Substitutions in a nanobody designed against an Ohr peroxiredoxin

The target was an Ohr-subfamily peroxiredoxin from Actinomycetes.

Target sequence: MRILYSTAATARGGRDGEVVSDDGVLDLDLAIPVELGGPGGDRTNPEQLFAAGYAACFSSTVQHLAGQRGLDVTGLEVTVKVGLAHERGVSDLVVTLVVAFPSSVDAGQVAELLEAAHQMCPYSRATRGNVEVTLQVASLV

Starting nanobody, numbered sequentially along the chain: DVQLQESGGGLVQAGGSLRLSCAASGSIDDLYSIGWWRQAPGKEREFVARIVLGEDPGLADSVKGRFTISIDSAENTLALQMNRLKPEDTAVYYCFAVDSGQYWGQGTQVTVSS

Predicted structure:
């Protein structure tokens, strides 16, 4: 397998520290959210970073597949909900993908695109067989 | 479910010390996090200190250098050592734990007189 792109990010100070990408494009402060017993505030956390990356990746995958089918998905929105679950000393992620298509894409096309995207998306492939990932379709209204 | 029981509150003069304790029904070492929050009259509950599995202890800026948080694994208790207490530290102190859900103790009153 040939690597087409490589990047890195470095974290210091754990979940109350910081994370910076090797090119400095990401430069973010971290804090444990109040729901997890921390101070919260205007700082990010590993769960938000996972959700953001997955949403961007899945959105890109849907656009690619739609383009191959000649479908216009202008206005597509992908929301990734990430939950942190904990039991008996072990923490796991639970993920829901909520995808809203423009009305020009009919229900059959939506179902096909979502299934194909979930098979192709690198984040979906990385989580398969380990992380519970649920797909949902939403209306853009 | 995790049941939490606080103790050690009371009345103390400014500059004094108190040690709060929180007993947990299950092993503290299995929790995601455990810590202390406080609520002064007419104010929102605020973070004081916490221990998260695999992380260094964290304290609110307002108490750094005065409060220390620790776990006694043998006794299965969480402690909050409060030194150089100030009247603004007067509050109900709650033990708080995260596991399969969020769990609160009933609270213990700390009153710091000037």
């Amino acid at each position: 397998m040939r690597i087409l792109y490589s990047t890195a990010a470095t974290a210091r100070g754990g979940r109350d520290g910081e994370v910076v990408s090797d090119d400095g494009v990401l430069d973010l402060d971290l804090a444990i959210p109040v729901e997890l017993g921390g101070p919260g505030g205007d700082r990010t956390n590993p769960e938000q970073l996972f959700a953001a990356g997955y949403a961007a990746c899945f959105s890109s995958t849907v656009q690619h597949l739609a383009g191959q089918r000649g479908l216009d998905v202008t206005g597509l929105e992908v929301t990734v909900k990430v939950g942190l679950a904990h039991e008996r000393g072990v923490s796991d992620l639970v993920v829901t993908l909520v995808v809203a298509f423009p009305s020009s894409v009919d229900a059959g096309q939506v179902a096909e695109l979502l299934e194909a995207a979930h098979q192709m998306c690198p984040y979906s492939r990385a989580t398969r067989g380990n992380v519970e990932v649920t797909l949902q379709v939403a209306s853009l209204v | 479910d995790v049941q939490l029981q606080e103790s050690g509150g009371g009345l103390v003069q400014a500059g004094g010390s108190l040690r709060l304790s929180c007993a947990a029904s299950g092993s503290i070492d299995d929790l995601y996090s455990i810590g202390w929050w406080r609520q002064a009259p007419g104010k929102e509950r605020e973070f004081v200190a916490r221990i998260v599995l695999g992380e260094d202890p964290g304290l609110a800026d307002s108490v750094k250098g005065r409060f220390t948080i620790s776990i006694d694994s043998a006794e299965n208790t969480l402690a909050l050592q409060m030194n150089r207490l100030k009247p603004e530290d007067t509050a109900v102190y709650y033990c708080f734990a995260v596991d399969s859900g969020q769990y609160w103790g009933q609270g213990t009153q700390v009153t710091v007189s000037s």

All structures and effects reported here were predicted rather than measured, and real binding may differ.

1. The first variant combined V98K and D99N in CDR3 and was predicted to diminish binding. In the starting design, nanobody V98 lay against target L36, while D99 only grazed target H86, E87 and R88. The variant could not be placed reliably on the target. A charged lysine is plausibly a poor replacement for valine beside a leucine, although its effect was not separated from that of D99N. The starting design remained the incumbent, the best design so far.

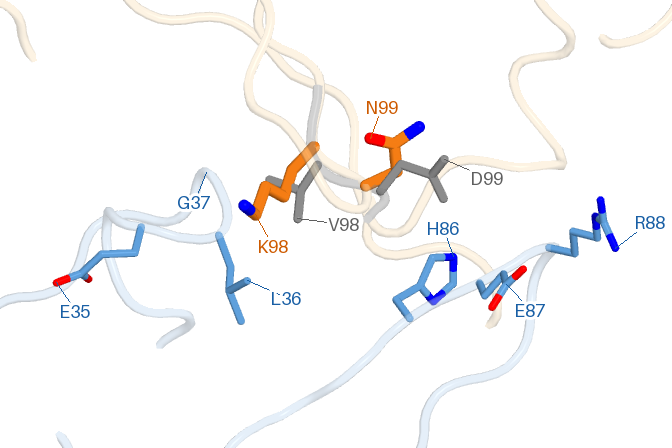
V98K and D99N near target L36 and H86–R88, with old side chains in gray, new ones in orange and target residues in blue. Each close-up shows one of several predicted models, with close polar atoms joined by dashes; the text follows the consensus of the predictions, so the two can differ.

2. Y32E in CDR1, together with D99H, was expected to reduce affinity. Nanobody Y32 had rested against target L36, L84 and H86, and its backbone had formed a hydrogen bond with H86. No dependable binding arrangement emerged for the variant, and it was dropped. Glutamate would put a charge into a largely nonpolar site, which may have mattered more than the change at the peripheral position 99.

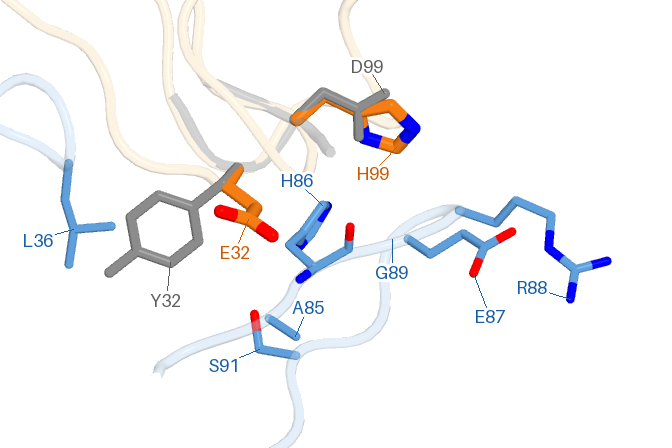
Y32E and D99H near target L36 and H86–G89, with the variant superimposed on the earlier design's pose.

3. For Y32S with D99S, the predicted effect was also negative. The position of the nanobody on the target was again uncertain. Serine is uncharged but too short to cover the target leucines as tyrosine did, suggesting that loss of the large ring could be costly even without an added charge. Because position 99 changed as well, this remained an inference, and the incumbent was kept.

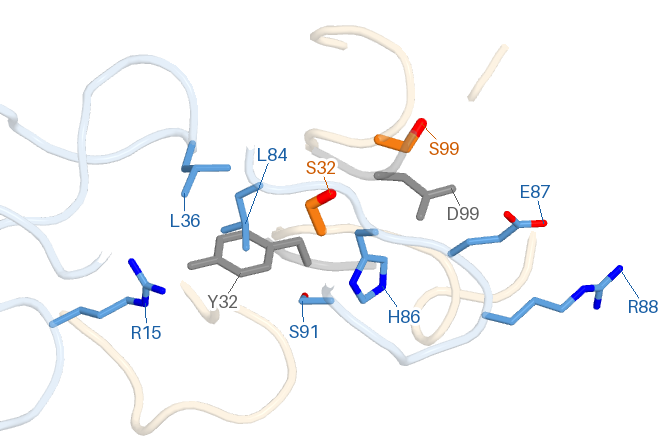
Y32S and D99S near target L36, L84 and H86–R88.

4. The single substitution R50M in CDR2 was predicted to boost binding. Nanobody R50 had formed a salt bridge with target D16 and lain against target I32 and G37. Methionine gave up the salt bridge, kept both packing contacts and also reached target G38. The rest of CDR2 now engaged target R15: V52 packed against it, E55 formed a salt bridge with it, and the D56 backbone hydrogen-bonded to it. A neutral, flexible side chain probably suited the nonpolar surface, and removing a positive charge may have let the target arginine approach. This variant became the incumbent.

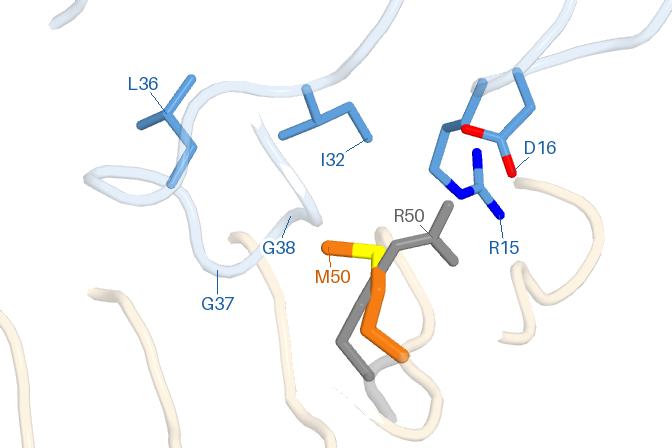
R50M among target R15, D16, I32 and L36–G38.

5. D30Y and L31F, both in CDR1, were together expected to enhance affinity. Like the aspartate before it, nanobody Y30 made backbone hydrogen bonds to target H86 and G89 and lay against target R88, but it also packed against G89. Residue 31 only brushed target H86, whether leucine or phenylalanine. Nearby, nanobody Y32 gained a hydrogen bond to target R15, while the D56 backbone lost its bond to that residue. The aromatic ring at position 30 may have covered the target loop more fully, but neither substitution could be credited alone. Both were carried forward.

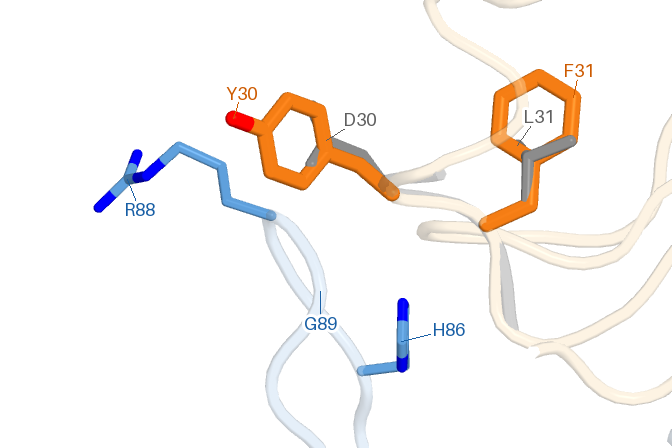
D30Y and L31F beside target H86, R88 and G89.

6. Pairing Y32L with S33N had a negative predicted effect. Nanobody L32 retained the backbone hydrogen bond and packing with target H86, but lost the tyrosine's contacts with target L36 and L84 and its hydrogen bond to R15. N33 bonded to the backbone of target L36, as the serine had. Elsewhere, nanobody L53 came to rest on target G89, and M50 lost contact with target G37. Hydrophobicity alone seemed insufficient at position 32, where leucine lacked the reach of tyrosine, although the larger residue at 33 may also have contributed. The incumbent stood.

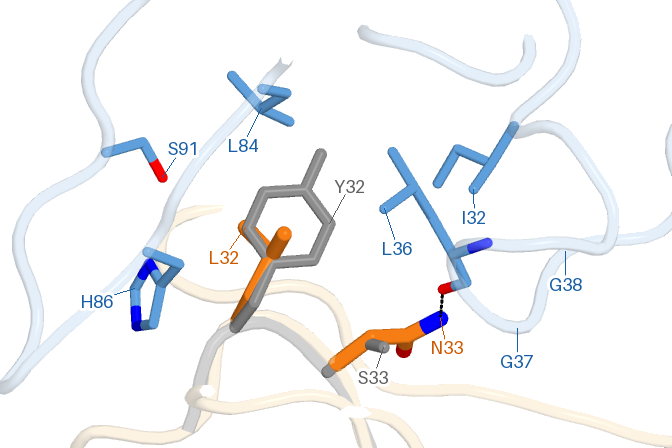
Y32L and S33N near target I32, L36–G38, L84 and H86.

7. A variant carrying Y32V and the CDR3 substitution Q102K was predicted to diminish binding sharply. In the incumbent, nanobody Q102 lay along target E35 and hydrogen-bonded to its backbone, while Y32 spanned target R15, L36, L84 and H86. The variant had no well-defined placement and was discarded. Valine was probably too short to stand in for the ring, and any attraction between the new lysine and the target glutamate did not rescue the pair.

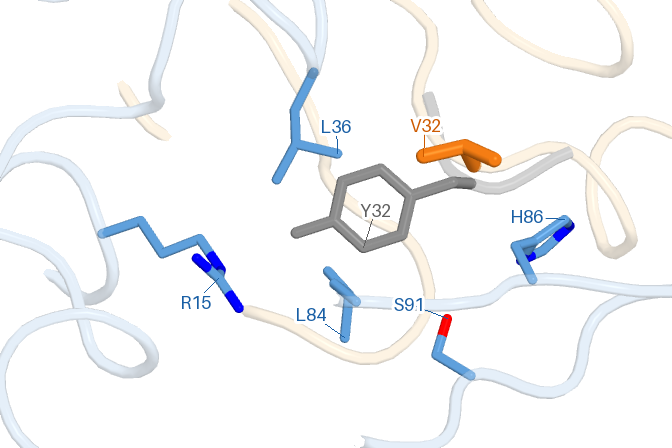
Y32V near target R15, L36, L84 and H86.

8. F31Y with S33W was expected to reduce affinity greatly. Nanobody F31 had made only marginal contact with target H86, whereas S33 had hydrogen-bonded to the backbone of target L36. No convincing complex was obtained. Adding a hydroxyl at the edge of the interface is a modest change, so the likelier cause was crowding by tryptophan where a small serine had approached the target main chain. Neither substitution was tested alone, and neither was retained.

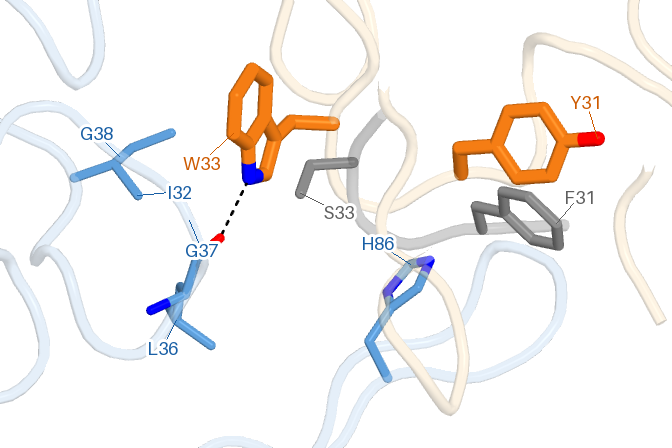
F31Y and S33W near target I32, L36–G38 and H86.

9. The predicted effect of Y30F combined with Y32R was strongly negative. Nanobody Y30 had lain against target R88 and G89, and Y32 had covered the target leucines while hydrogen-bonding to target R15. The variant's orientation was unresolved. Phenylalanine preserved the ring at position 30, but arginine brought a positive charge to a nonpolar patch beside another arginine, making Y32R the more plausible cause. The incumbent was unchanged.

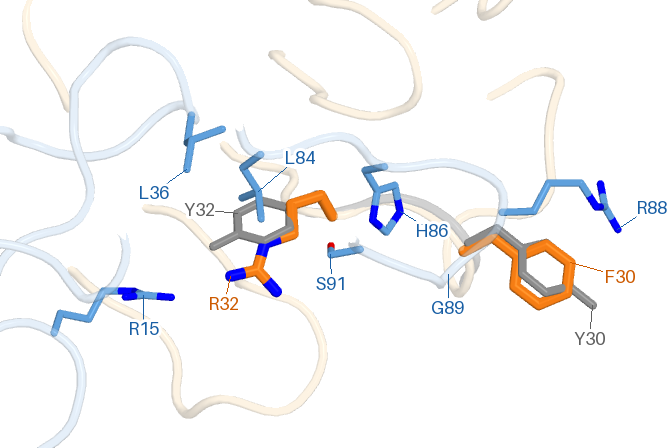
Y30F and Y32R near target R15, L36, L84, H86, R88 and G89.

10. L53I in CDR2 and F96H in CDR3 were jointly predicted to boost binding. Nanobody residue 53 had no consistent contact with the target before or after. F96 had packed against target G37, whereas the smaller, more polar histidine only skimmed target V34 and G37. The nanobody D56 backbone regained its hydrogen bond to target R15, but Y32 lost its bond to R15 and Q102 its bond to the target E35 backbone. These contacts did not explain the gain or show which substitution produced it. The variant became the new incumbent.

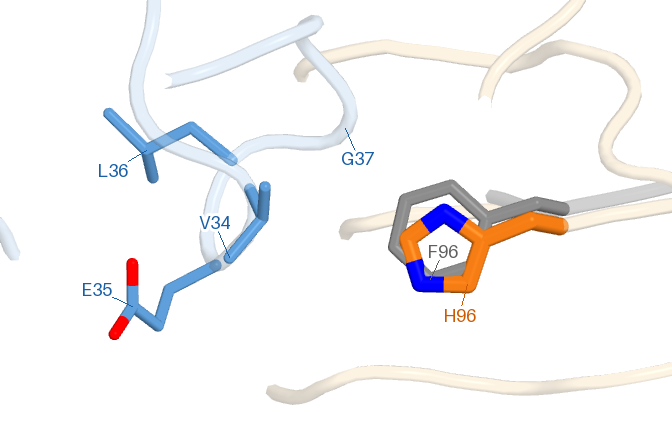
F96H beside target V34–G37.

11. Two CDR3 substitutions, S100T and Q102Y, were together expected to reduce affinity. Nanobody S100 had hardly reached target H86, and threonine instead packed against target E87. Y102 lay against target E35, much as the glutamine had. The contacts offered no clear reason for the decline, but they showed that added packing need not improve a prediction. The pair was not adopted.

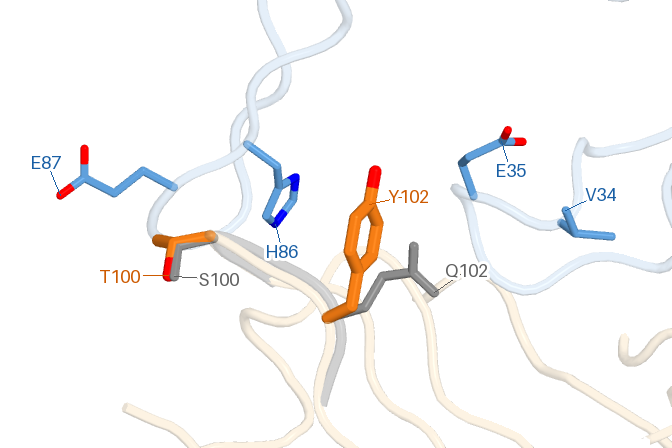
S100T and Q102Y near target V34, E35, H86 and E87.

12. The reversion M50R was predicted to diminish binding substantially. Nanobody R50 restored the salt bridge to target D16 and kept the packing against target I32 and G37, but lost contact with G38. Both the salt bridge from nanobody E55 and the backbone hydrogen bond from D56 to target R15 disappeared. This mirrored variant 4 and supported the inference that an arginine here paired with D16 at the expense of more useful contacts with R15. Methionine was retained.

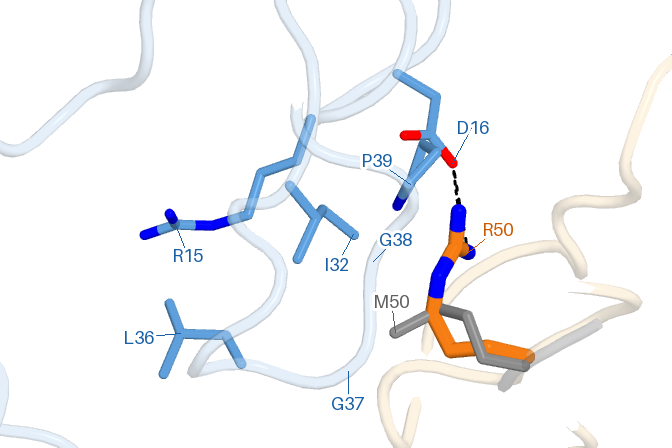
M50R among target R15, D16, I32 and L36–P39.

13. Y30F on its own was expected to leave affinity essentially unchanged. Nanobody F30 made the same backbone hydrogen bonds to target H86 and G89 as the incumbent's tyrosine, and the same packing contact with target R88. The hydroxyl therefore appeared dispensable, which pointed further to Y32R as the main liability in variant 9. With no predicted gain, the incumbent kept Y30.

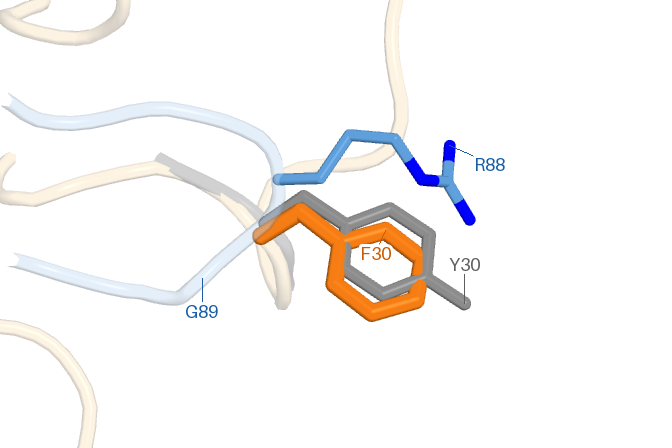
Y30F beside target R88 and G89.

14. Reverting two positions at once, with Y30D and M50R, had a large negative predicted effect. Nanobody D30 preserved the backbone bonds to target H86 and G89 and the contact with R88. R50 again paired with target D16 and lost G38, and the links from nanobody E55 and D56 to target R15 were again absent. A recovered hydrogen bond from nanobody Y32 to R15 did not compensate. Since M50R alone had caused a large predicted loss, this variant said little about Y30D, and it was set aside.

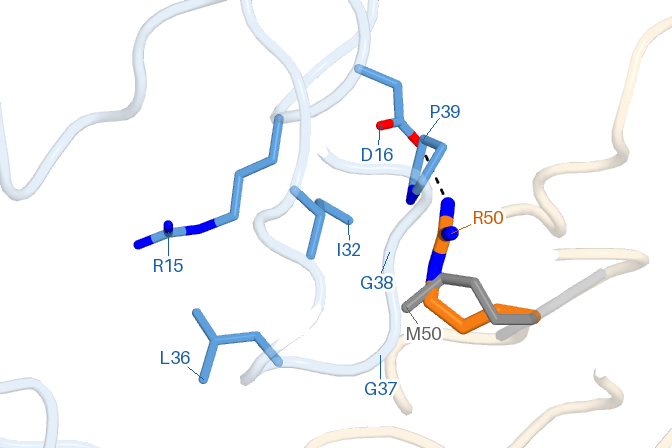
M50R in this variant, near target R15, D16, I32 and L36–P39.

15. S33K, accompanied by G58S in CDR2, was expected to reduce affinity markedly. Nanobody S33 had bonded to the target L36 backbone, and G58 had been at the fringe of target R15. The variant could not be positioned with confidence. A long, charged lysine may not have fitted the space occupied by serine, although replacing glycine could also have restricted the shape of CDR2. The incumbent was kept.

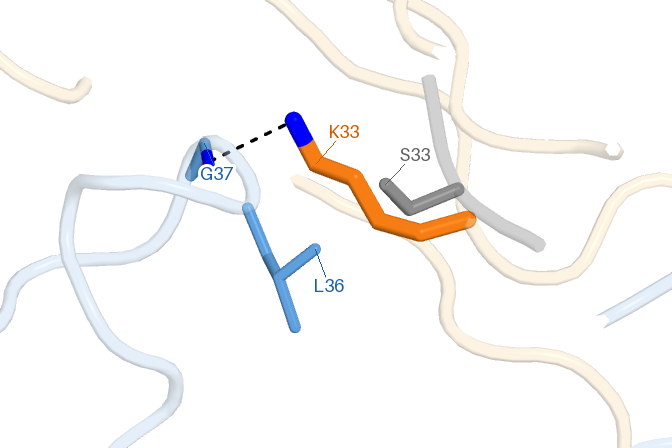
S33K beside target L36 and G37.

16. By itself, S33P was predicted to diminish binding severely. No reliable complex was found, and the substitution was not carried forward. Proline is compact, but it cannot donate a hydrogen bond to the target L36 backbone, and it constrains the nanobody main chain directly beside Y32. This variant isolated the sensitivity of position 33, though it did not distinguish a lost bond from a distorted loop.

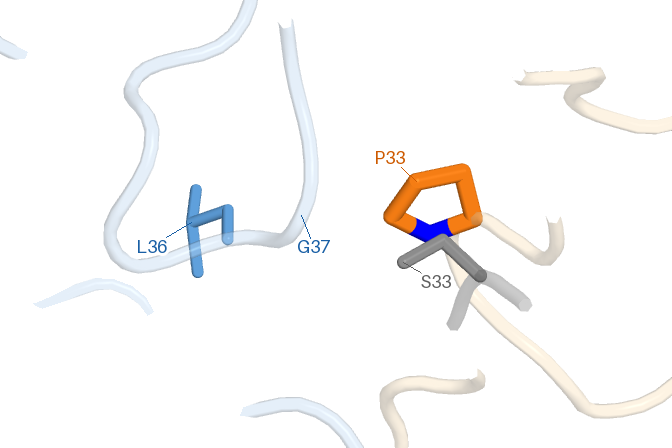
S33P beside target L36 and G37.

17. For Y32N with S33Y, the predicted effect was strongly negative. The incumbent's Y32 had covered target L36, L84 and H86, with S33 bonded to the L36 backbone, whereas the variant had no clear binding orientation. The pair in effect moved the aromatic ring along by one residue. This probably left too small a side chain on the nonpolar patch and too large a one against the target main chain, so the incumbent stood.

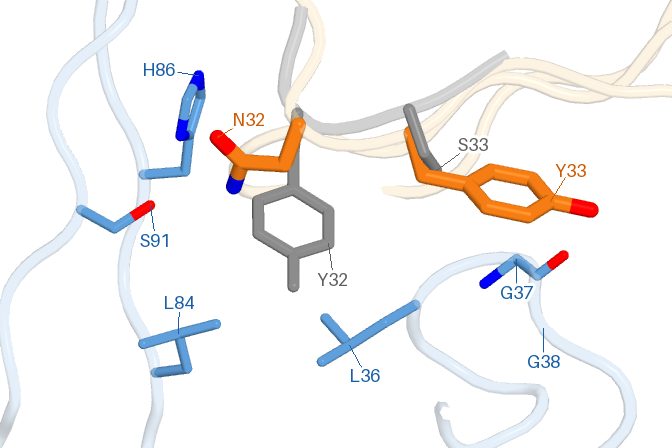
Y32N and S33Y near target L36–G38, L84 and H86, with the variant overlaid on the earlier design's pose.

The best design overall was variant 10, which carried D30Y, L31F, R50M, L53I and F96H. It was predicted to bind far better than the starting nanobody, although confidence in its modelled interface was only moderate.

Final nanobody: DVQLQESGGGLVQAGGSLRLSCAASGSIDYFYSIGWWRQAPGKEREFVAMIVIGEDPGLADSVKGRFTISIDSAENTLALQMNRLKPEDTAVYYCHAVDSGQYWGQGTQVTVSS

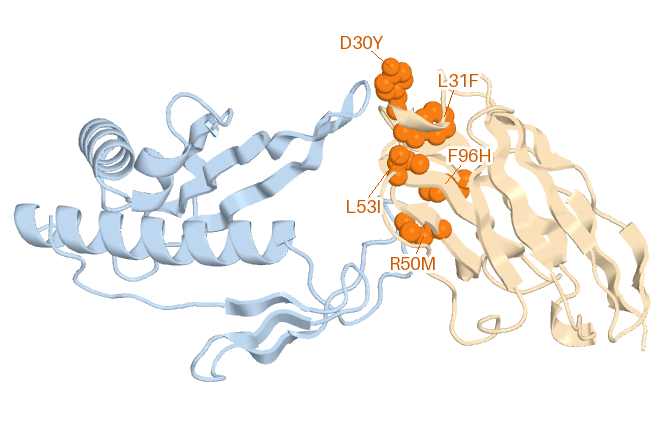
The final complex, with the target in pale blue, the nanobody in pale orange and side chains that differ from the start as orange spheres.

The predictions favored a binder that covered the target loop from I32 to P39, hydrogen-bonded to target H86 and G89, and engaged target R15. In CDR1, they favored a large aromatic tyrosine at position 32, against target L36, L84 and H86, followed by a small hydrogen-bonding serine at 33. Every variant that replaced either residue was predicted to bind less well, though only S33P was tested alone. Position 30 bonded through its backbone and accepted tyrosine or phenylalanine about equally.

In CDR2, the clearest preference was for neutral methionine over arginine at position 50, against target I32, G37 and G38. In the final design, this went with a salt bridge from nanobody E55 and backbone hydrogen bonds from D56 and P57, all to target R15. Nanobody W37 on target V34, F47 on G38 and P39, V98 on L36 and Q102 on E35 completed the interface, but none was varied in isolation. The predictions argued against arginine at nanobody position 50, despite its salt bridge, and against proline at 33. Less directly, they also disfavored bulky or charged residues at 33, smaller or charged residues at 32, and lysine at 98.